# Swapping side chains in an antibody against a ribonuclease 3 domain

The target is the double-stranded RNA-binding domain of *Symbiobacterium thermophilum* ribonuclease 3, and the binder is an antibody Fv.

Target sequence: DYKTQLQEQLQRQGAAAPQYRLLVEEGPAHLRRFQVGVYFEGRLLGTGWGRNKKEAEQEAARQALMPEHH

Starting antibody: VH: QVQLVQSGAEVKKPGASVKVSCKASGYTFLYFWTHWVRQAPGQGLEWMGRILPLDGETKYAPRLQDRVTMTRDTSTSTVYMELSSLRSEDTAVYYCARDDFHNGKTTMLIAYWGQGTTVTVSS VL: DVVMTQSPLSLPVTLGQPASISCKSSQSLPPILGYILLNWFQQRPGQSPRRLIYKVSNRASGVPDRFSGSGSGTDFTLKISRVEAEDVGVYYCMQSFGSLDTFGQGTRLEIK

Structure prediction before any mutation:
């Protein structure tokens, strides 16, 4: 569970929990998709797409946990 | 291509207010914090604060929080910085700037800067 | 608030020689998701600042490999292995730990 992993890593840095915000909801009902951003201390850590908000949140958390590469 | 285009130079008297605009293009305006940074003549950079256009959330430098207000207009992709009760010490070039975003996550680096807006406060 | 202190404030360098700029924070900058949020900017004369180094040691796109960053805790360093004429300008470190961003005072690099 990426959301749980992210929360555990960030709690080692302080008491605050990450916040998930809906950024985009788009598409016709049968192709509806959601983009969510995850924020910590007011800073965007990652974004993710999903077919529902929960999927998008897990993907945003996964992206935040990934090492940054160019 | 990311662009941040600022409004023109301003001359103000002490005690007045100034409102500087920063029009964004070439990126998803809502997602990225826009920062304001100023630089007095011959001086270093001073971070003033930031705004998230998505919901208008702000964070201000404590030294300025009583006088600075940052807002946005999502329909025009524009952020604004208003500084009130101006003093001669507020004479500076004011920059808007945006965080970078790479591979689905932020680098936490201010990467793209506007051209600057000179504000002169003189009697 | 985290205070960032740079040294030296003025750095005259002979072309082709190395340069080193120190940045010290008033408190330790712990990693967030494995990264220390310590950044470097370059401002050439008459220009807006530009991105240089992020997260201590990562060069921004378009930055030559003669620039490198290092450090941890309270002590951070920007190095230029061989100074070129285009490197003239002022260099700033900036911390983004917590809710506030703060810059160092700047280091003016000049060719002597």
């Amino acid at each position: 569970d990426y959301k749980t992993q992210l929360q555990e890593q960030l709690q080692r840095q302080g008491a605050a929990a990450p916040q998930y915000r809906l950024l985009v909801e788009e598409g016709p009902a049968h192709l509806r998709r959601f983009q969510v951003g995850v924020y910590f201390e007011g800073r965007l850590l990652g974004t993710g797409w999903g077919r529902n908000k929960k999927e998008a949140e897990q993907e945003a958390a996964r992206q935040a946990l990934m090492p940054e590469h160019h | 291509q990311v662009q941040l285009v600022q409004s023109g130079a301003e001359v103000k008297k002490p005690g007045a207010s100034v409102k500087v605009s920063c029009k964004a293009s070439g990126y998803t305006f809502l997602y990225f914090w826009t920062h304001w940074v100023r630089q007095a003549p011959g001086q270093g950079l001073e971070w003033m604060g930031r705004i998230l256009p998505l919901d208008g959330e702000t964070k201000y430098a404590p030294r300025l929080q009583d006088r600075v207000t940052m807002t946005r207009d999502t329909s025009t992709s524009t952020v604004y910085m208003e500084l009130s009760s101006l003093r001669s010490e507020d004479t500076a070039v004011y920059y808007c700037a945006r965080d970078d975003f790479h591979n689905g996550k932020t680098t936490m680096l201010i990467a793209y800067w506007g051209q600057g807006t000179t504000v002169t406060v003189s009697s | 608030d985290v205070v960032m202190t740079q040294s030296p404030l003025s750095l005259p360098v002979t072309l082709g020689q190395p340069a080193s700029i120190s940045c010290k924070s008033s408190q330790s900058l712990p990693p967030i998701l494995g990264y220390i949020l310590l950044n470097w900017f370059q401002q050439r004369p008459g220009q807006s600042p530009r991105r240089l180094i992020y997260k201590v040691s990562n060069r921004a796109s378009g930055v030559p490999d003669r620039f490198s960053g290092s450090g941890s805790g309270t002590d951070f360093t920007l190095k230029i292995s061989r100074v070129e004429a285009e490197d003239v300008g002022v260099y700033y470190c900036m911390q983004s730990f917590g809710s506030l961003d703060t810059f160092g005072q700047g280091t003016r690099l000049e060719i002597k």

Numbering runs sequentially along each chain. All structures and outcomes here come from computer prediction, not from experiments.

The site centers on target residues Tyr39 to Thr47, two strands and their connecting turn, including positively charged Arg43 and hydrophobic Leu44 and Leu45. Target Arg21 and Leu23 lie on another strand, while helices contribute Leu6, Gln9, Leu10 and Ala64, and the tail offers Glu68.

Each round makes several swaps in the parent, the best design so far, and is judged against it.

## Round 1: heavy-chain Leu52 to Val; light-chain Gly98 to His

The variant ranks lower, so the starting design remains the parent. Heavy-chain Leu52, in CDR-H2, rests against target Arg21 and Tyr39, while the light-chain Gly98 backbone hydrogen-bonds to target Arg43. A shorter valine may lose reach, but no reliable pose is available to check this.

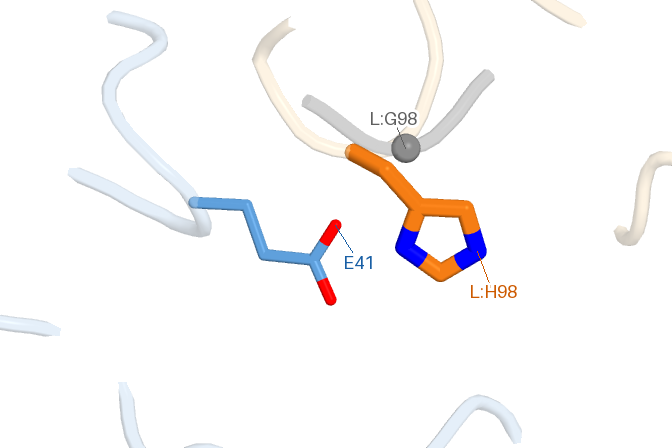
Light-chain Gly98 to His near target Glu41, with the old side chain gray, the new one orange and target residues blue. Throughout, dashed lines are the polar contacts of just the one model drawn; a bond that most other predictions lack is treated as absent in the text.

## Round 2: heavy-chain Thr106 to Val; light-chain Leu33 to Asn

Predicted affinity is lower, and both swaps are dropped. Heavy-chain Thr106 lies against target Leu44. Light-chain Leu33, in CDR-L1, nestles among target Leu6, Gln9, Leu10, Leu45 and Ala64. Polar asparagine plausibly suits this largely hydrophobic patch poorly, though the variant's placement is uncertain.

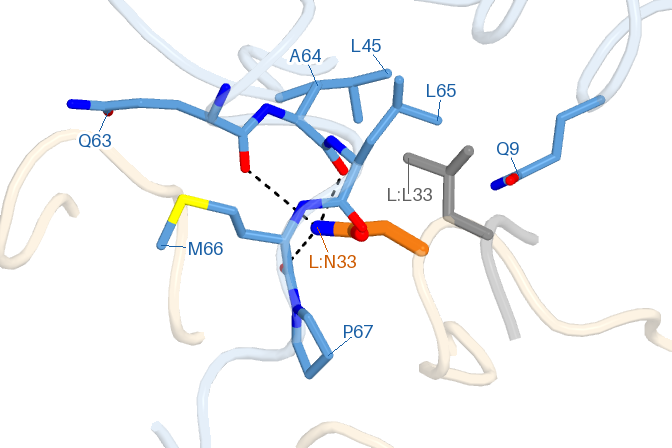
Light-chain Leu33 to Asn near target Gln9, Leu45 and Ala64.

## Round 3: heavy-chain Glu57 to Asp; light-chain Leu33 to Asn and Ser96 to Thr

The calculation disfavors this set, and the parent stays. Heavy-chain Glu57 forms a salt bridge with target Arg21, and the light-chain Ser96 backbone hydrogen-bonds to target Arg43. Both replacements are conservative, so suspicion falls on the recurring asparagine, although the new contacts are unresolved.

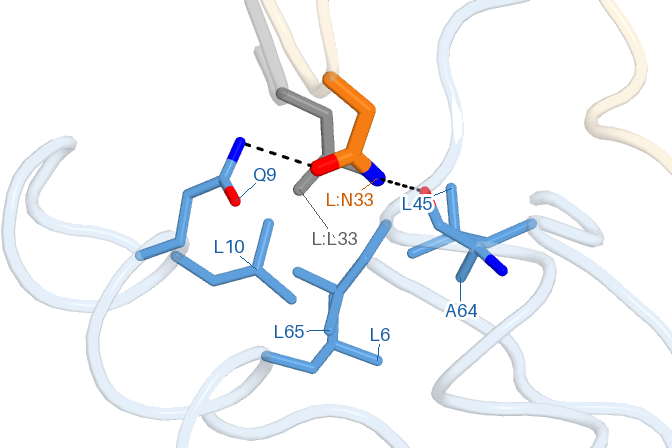
Light-chain Leu33 to Asn among target Leu6, Leu10 and Leu45.

## Round 4: heavy-chain Trp33 to His, Leu52 to Ile and Met108 to Asp

This combination ranks lower and is discarded. In the parent, Trp33 meets target Gly42, Leu52 meets target Arg21 and Tyr39, and Met108 lies against target Arg43. Aspartate might pair with that arginine, but it sacrifices nonpolar surface. Without a dependable pose, the cause stays open.

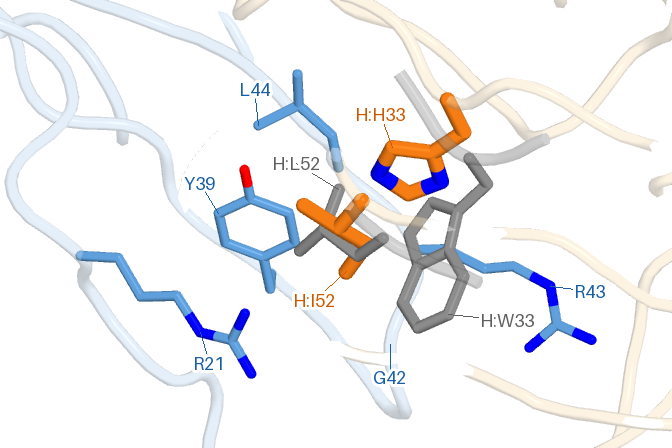
Heavy-chain Trp33 to His and Leu52 to Ile near target Arg21, Tyr39 and Gly42.

## Round 5: light-chain Leu33 to His, Lys55 to Asn and Ser96 to Met

Predicted affinity is far lower, leaving the parent in place. The swaps remove the leucine from its hydrophobic patch and the charge that pairs light-chain Lys55 with target Glu68, and add bulk near target Arg43. Any of these could contribute, as the variant cannot be placed reliably.

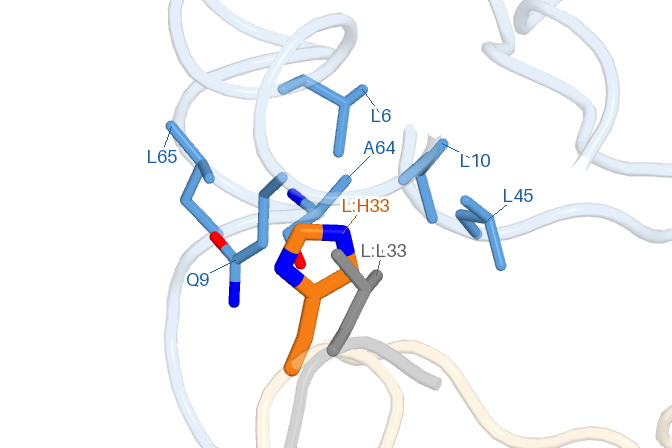
Light-chain Leu33 to His among target Leu6, Leu10, Leu45 and Ala64.

## Round 6: heavy-chain Leu54 to Met and Asp55 to Arg

The pair is disfavored by the calculation and set aside. Heavy-chain Leu54 covers target Arg21 and Leu23, and neighboring Asp55 forms a salt bridge with that arginine. Reversing the charge probably introduces repulsion, an inference from the parent because the new pose is uncertain.

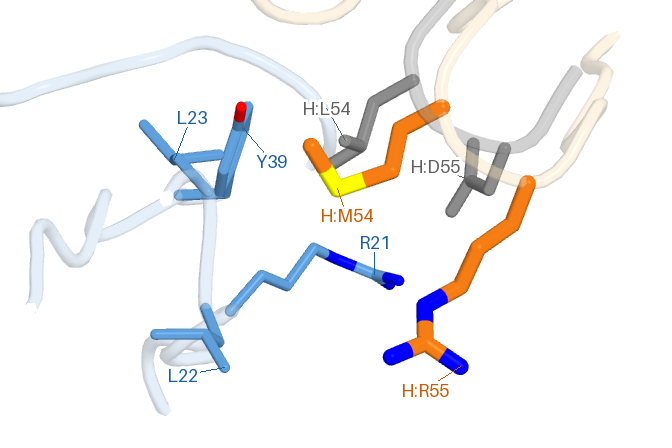
Heavy-chain Leu54 to Met and Asp55 to Arg beside target Arg21 and Leu23.

## Round 7: heavy-chain Phe101 to Arg, Asn103 to Ser and Thr107 to Asn

These swaps rank lower and are not kept. Within CDR-H3, Phe101 leans on target Leu44, whereas Asn103 only grazes target Gln63 and His69, and Thr107 brushes target Glu68. Arginine may be a poor partner for leucine, but no trustworthy pose confirms it.

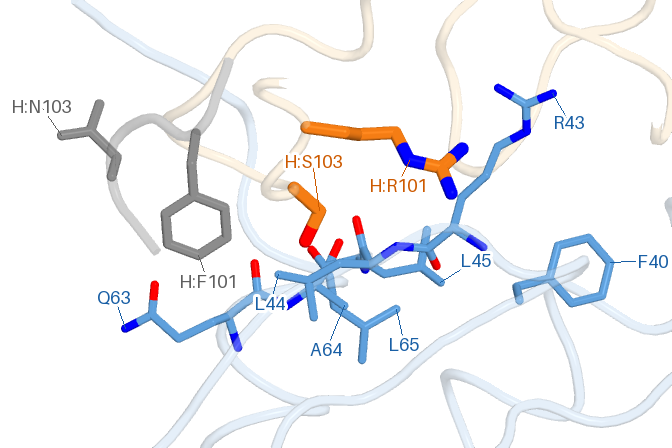
Heavy-chain Phe101 to Arg and Asn103 to Ser, overlaid on the parent's pose, near target Leu44 and Gln63.

## Round 8: heavy-chain Leu52 to Ile; light-chain Pro31 to Ile and Asp101 to Arg

Predicted affinity falls, so the parent stands. The light-chain Pro31 backbone hydrogen-bonds to target Gln13, and light-chain Asp101 forms a salt bridge with target Arg43. The variant's geometry is unclear, but charge repulsion is one suspect, and reshaping heavy-chain Leu52 is another.

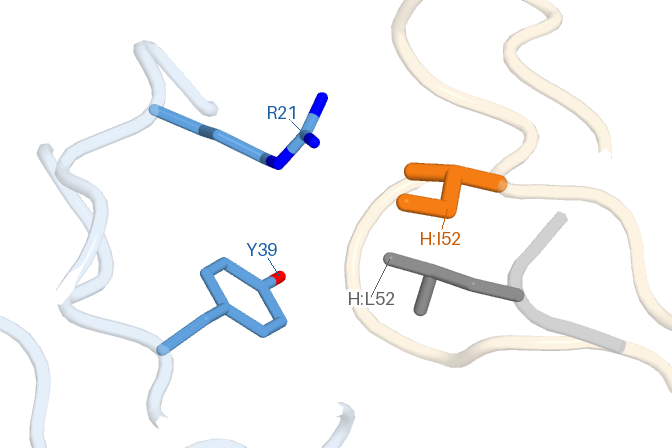
Heavy-chain Leu52 to Ile beside target Arg21 and Tyr39.

## Round 9: heavy-chain Lys105 to Phe and Thr106 to Leu; light-chain Gly98 to Asp

The variant ranks about level with the parent, which is retained. Heavy-chain Phe105 trades lysine's hydrogen bond to the target Met66 backbone for packing against target Gln63, Ala64, Met66 and Glu68. Heavy-chain position 106 shifts from target Leu44 to Leu45, and light-chain position 98 loses its bond to target Arg43. Gains and losses may cancel.

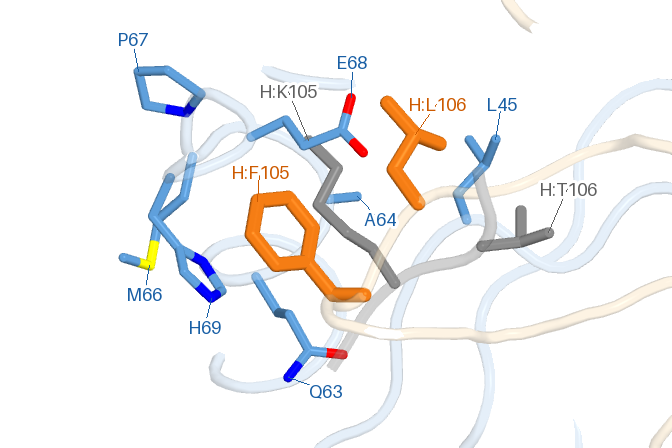
Heavy-chain Lys105 to Phe and Thr106 to Leu near target Leu45, Gln63, Met66 and Glu68.

## Round 10: heavy-chain Gly104 to Tyr; light-chain Asp101 to Gly

The calculation disfavors the pair, and neither swap is kept. Heavy-chain Gly104 makes a backbone-to-backbone hydrogen bond with target Thr47, a close approach that tyrosine could obstruct. The light-chain swap removes a charge partner of target Arg43. With no firm pose, both explanations are tentative.

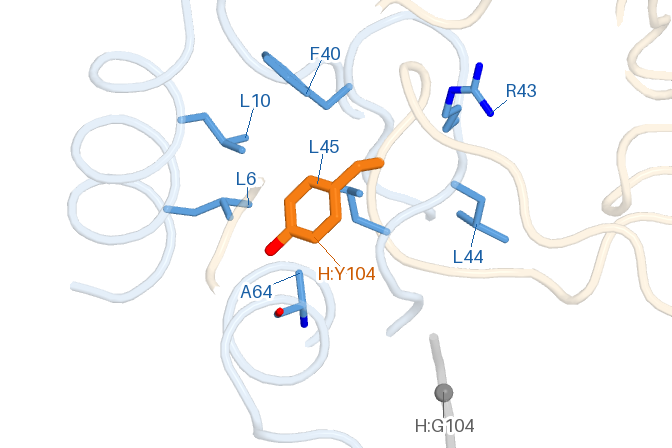
Heavy-chain Gly104 to Tyr, overlaid on the parent's pose, near target Phe40, Leu44 and Leu45.

## Round 11: heavy-chain Leu52 to Pro and Phe101 to Trp; light-chain Leu100 to Phe

This design ranks lower and is dropped. Light-chain Leu100 has no stable target contact to lose. Proline could distort CDR-H2 beside target Arg21, and tryptophan could crowd target Leu44, but the modelled complex is too uncertain to say.

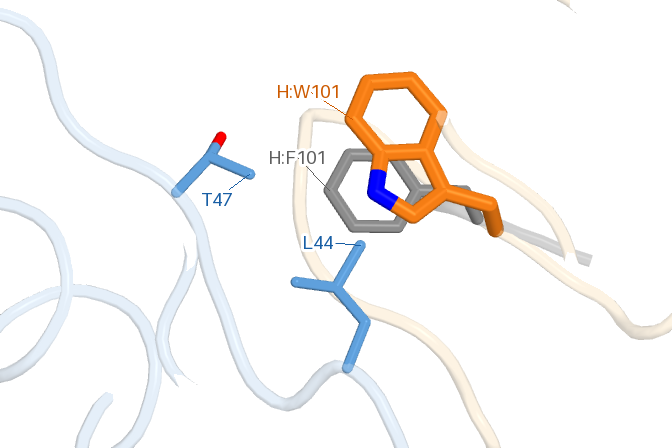
Heavy-chain Phe101 to Trp near target Leu44 and Thr47.

## Round 12: heavy-chain Glu57 to Gln and Phe101 to Val

Predicted affinity is essentially unchanged, and the parent continues. The salt bridge from position 57 to target Arg21 fades to a glancing contact, and valine loses the packing against target Leu44. Heavy-chain Asn103 gains a hydrogen bond to target Gln63, while heavy-chain Tyr31 loses one to target Gln35. Neither replaced side chain appears essential.

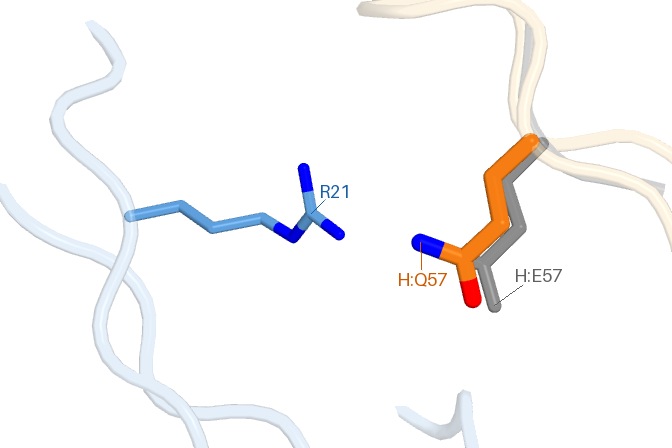
Heavy-chain Glu57 to Gln beside target Arg21.

## Round 13: heavy-chain Thr106 to Tyr; light-chain Tyr35 to Phe and Asp101 to Glu

The calculation shows no clear preference, so nothing carries forward. Heavy-chain Tyr106 only skims target Leu44 and Glu68, and light-chain Phe35 loses tyrosine's hydrogen bond to the target Glu68 backbone. Light-chain Glu101 preserves the salt bridge with target Arg43, suggesting that either acid can serve.

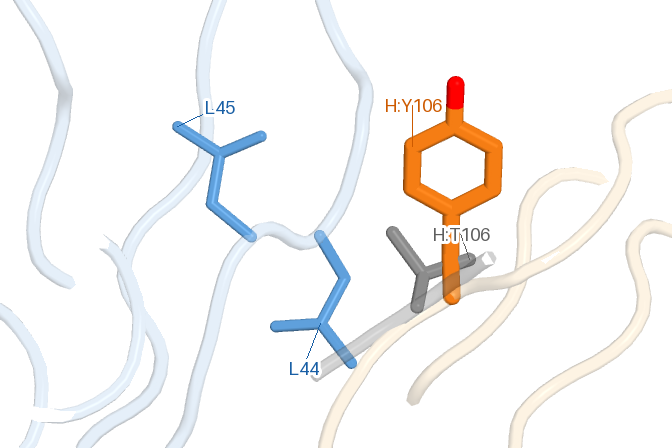
Heavy-chain Thr106 to Tyr near target Leu44 and Leu45.

## Round 14: heavy-chain Trp33 to Phe and Met108 to Phe

Predicted affinity is far higher, and this design becomes the parent. Heavy-chain Phe33, in CDR-H1, gives up tryptophan's hydrogen bond to the target Gly42 backbone but now packs against both Gly42 and Tyr39. Heavy-chain Phe108, in CDR-H3, keeps methionine's contact with target Arg43 and adds target Leu45.

Nearby, heavy-chain Arg50 settles against target Gly42, while heavy-chain Leu52 leaves target Tyr39. The two flat rings may fit the surface around the turn more closely, though neither can be credited separately.

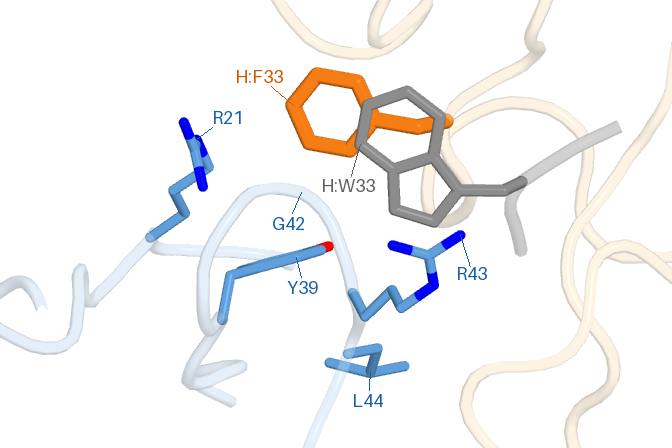
Heavy-chain Trp33 to Phe near target Tyr39, Gly42 and Arg43.

## Round 15: heavy-chain Leu54 to Ile and Thr106 to Gln; light-chain Lys55 to Arg

The variant ranks far lower than the new parent and is discarded. Heavy-chain position 54 moves from target Arg21 to Leu23, position 106 remains in marginal contact, and light-chain Arg55 keeps the salt bridge with target Glu68.

Heavy-chain Arg50 leaves target Gly42 and approaches the like-charged target Arg43, which also loses packing from heavy-chain Asp99. These shifts may contribute, but the contacts do not clearly explain so large a drop.

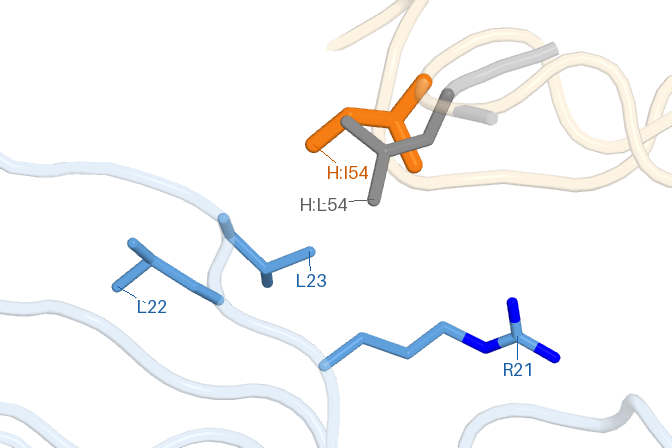
Heavy-chain Leu54 to Ile beside target Arg21, Leu22 and Leu23.

## Round 16: heavy-chain Tyr31 to Ile and Phe101 to Tyr; light-chain Leu37 to Tyr

This set is favored by the calculation and carried forward. Heavy-chain Ile31 retains the packing against target Leu23 and the backbone hydrogen bond to target Tyr39, and heavy-chain Tyr101 stays on target Leu44. Light-chain position 37 switches from target Phe40 to Arg43.

Heavy-chain Leu52 regains target Tyr39, heavy-chain Gly104 bonds to the target Gly46 backbone, and heavy-chain Lys105 reaches target Leu45. Together these gains may outweigh the losses, which include a salt bridge from heavy-chain Asp99 to target Arg43.

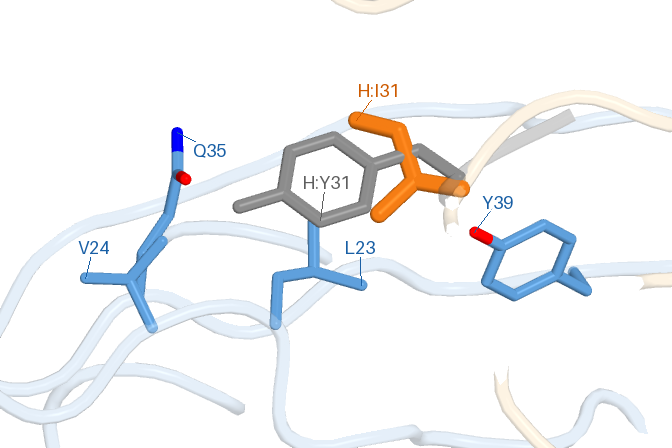
Heavy-chain Tyr31 to Ile near target Leu23, Gln35 and Tyr39.

## The resulting design

The best design comes from round 16. It carries heavy-chain Ile31, Phe33, Tyr101 and Phe108 with light-chain Tyr37, ranks far higher than the start, and has a confidently predicted interface.

Final antibody: VH: QVQLVQSGAEVKKPGASVKVSCKASGYTFLIFFTHWVRQAPGQGLEWMGRILPLDGETKYAPRLQDRVTMTRDTSTSTVYMELSSLRSEDTAVYYCARDDYHNGKTTFLIAYWGQGTTVTVSS VL: DVVMTQSPLSLPVTLGQPASISCKSSQSLPPILGYIYLNWFQQRPGQSPRRLIYKVSNRASGVPDRFSGSGSGTDFTLKISRVEAEDVGVYYCMQSFGSLDTFGQGTRLEIK

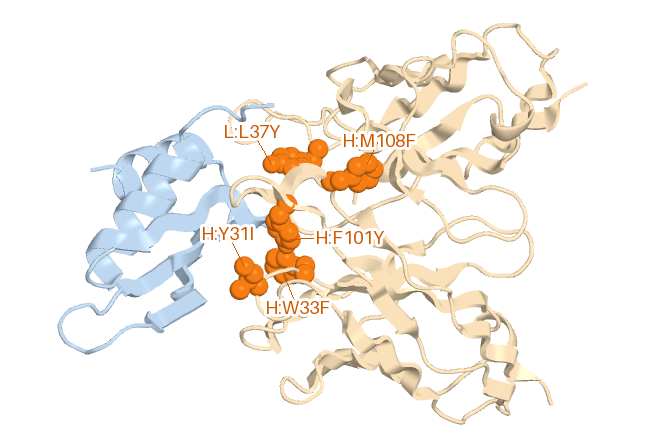
The whole final complex, with the target pale blue, the antibody pale orange and side chains that differ from the start as orange spheres.

## What this target wants from a binder

The predictions favor aromatic packing along target Tyr39 to Leu45: phenylalanine at heavy-chain 33 and 108, with tyrosine at heavy-chain 101 and light-chain 37. They also favor keeping light-chain Leu33 in its hydrophobic patch, heavy-chain Leu52 and Leu54 against target Arg21, and small heavy-chain Gly104 beside the target backbone.

The favored designs pair heavy-chain Asp55 with target Arg21 and light-chain Lys55 with target Glu68, and retain an acid at light-chain 101. Heavy-chain 57 and 105 appear more tolerant.

The calculations argue against polar residues at light-chain 33 and against replacing acids with arginine opposite the target's arginines. Every round combines swaps, so each single-position preference remains an inference.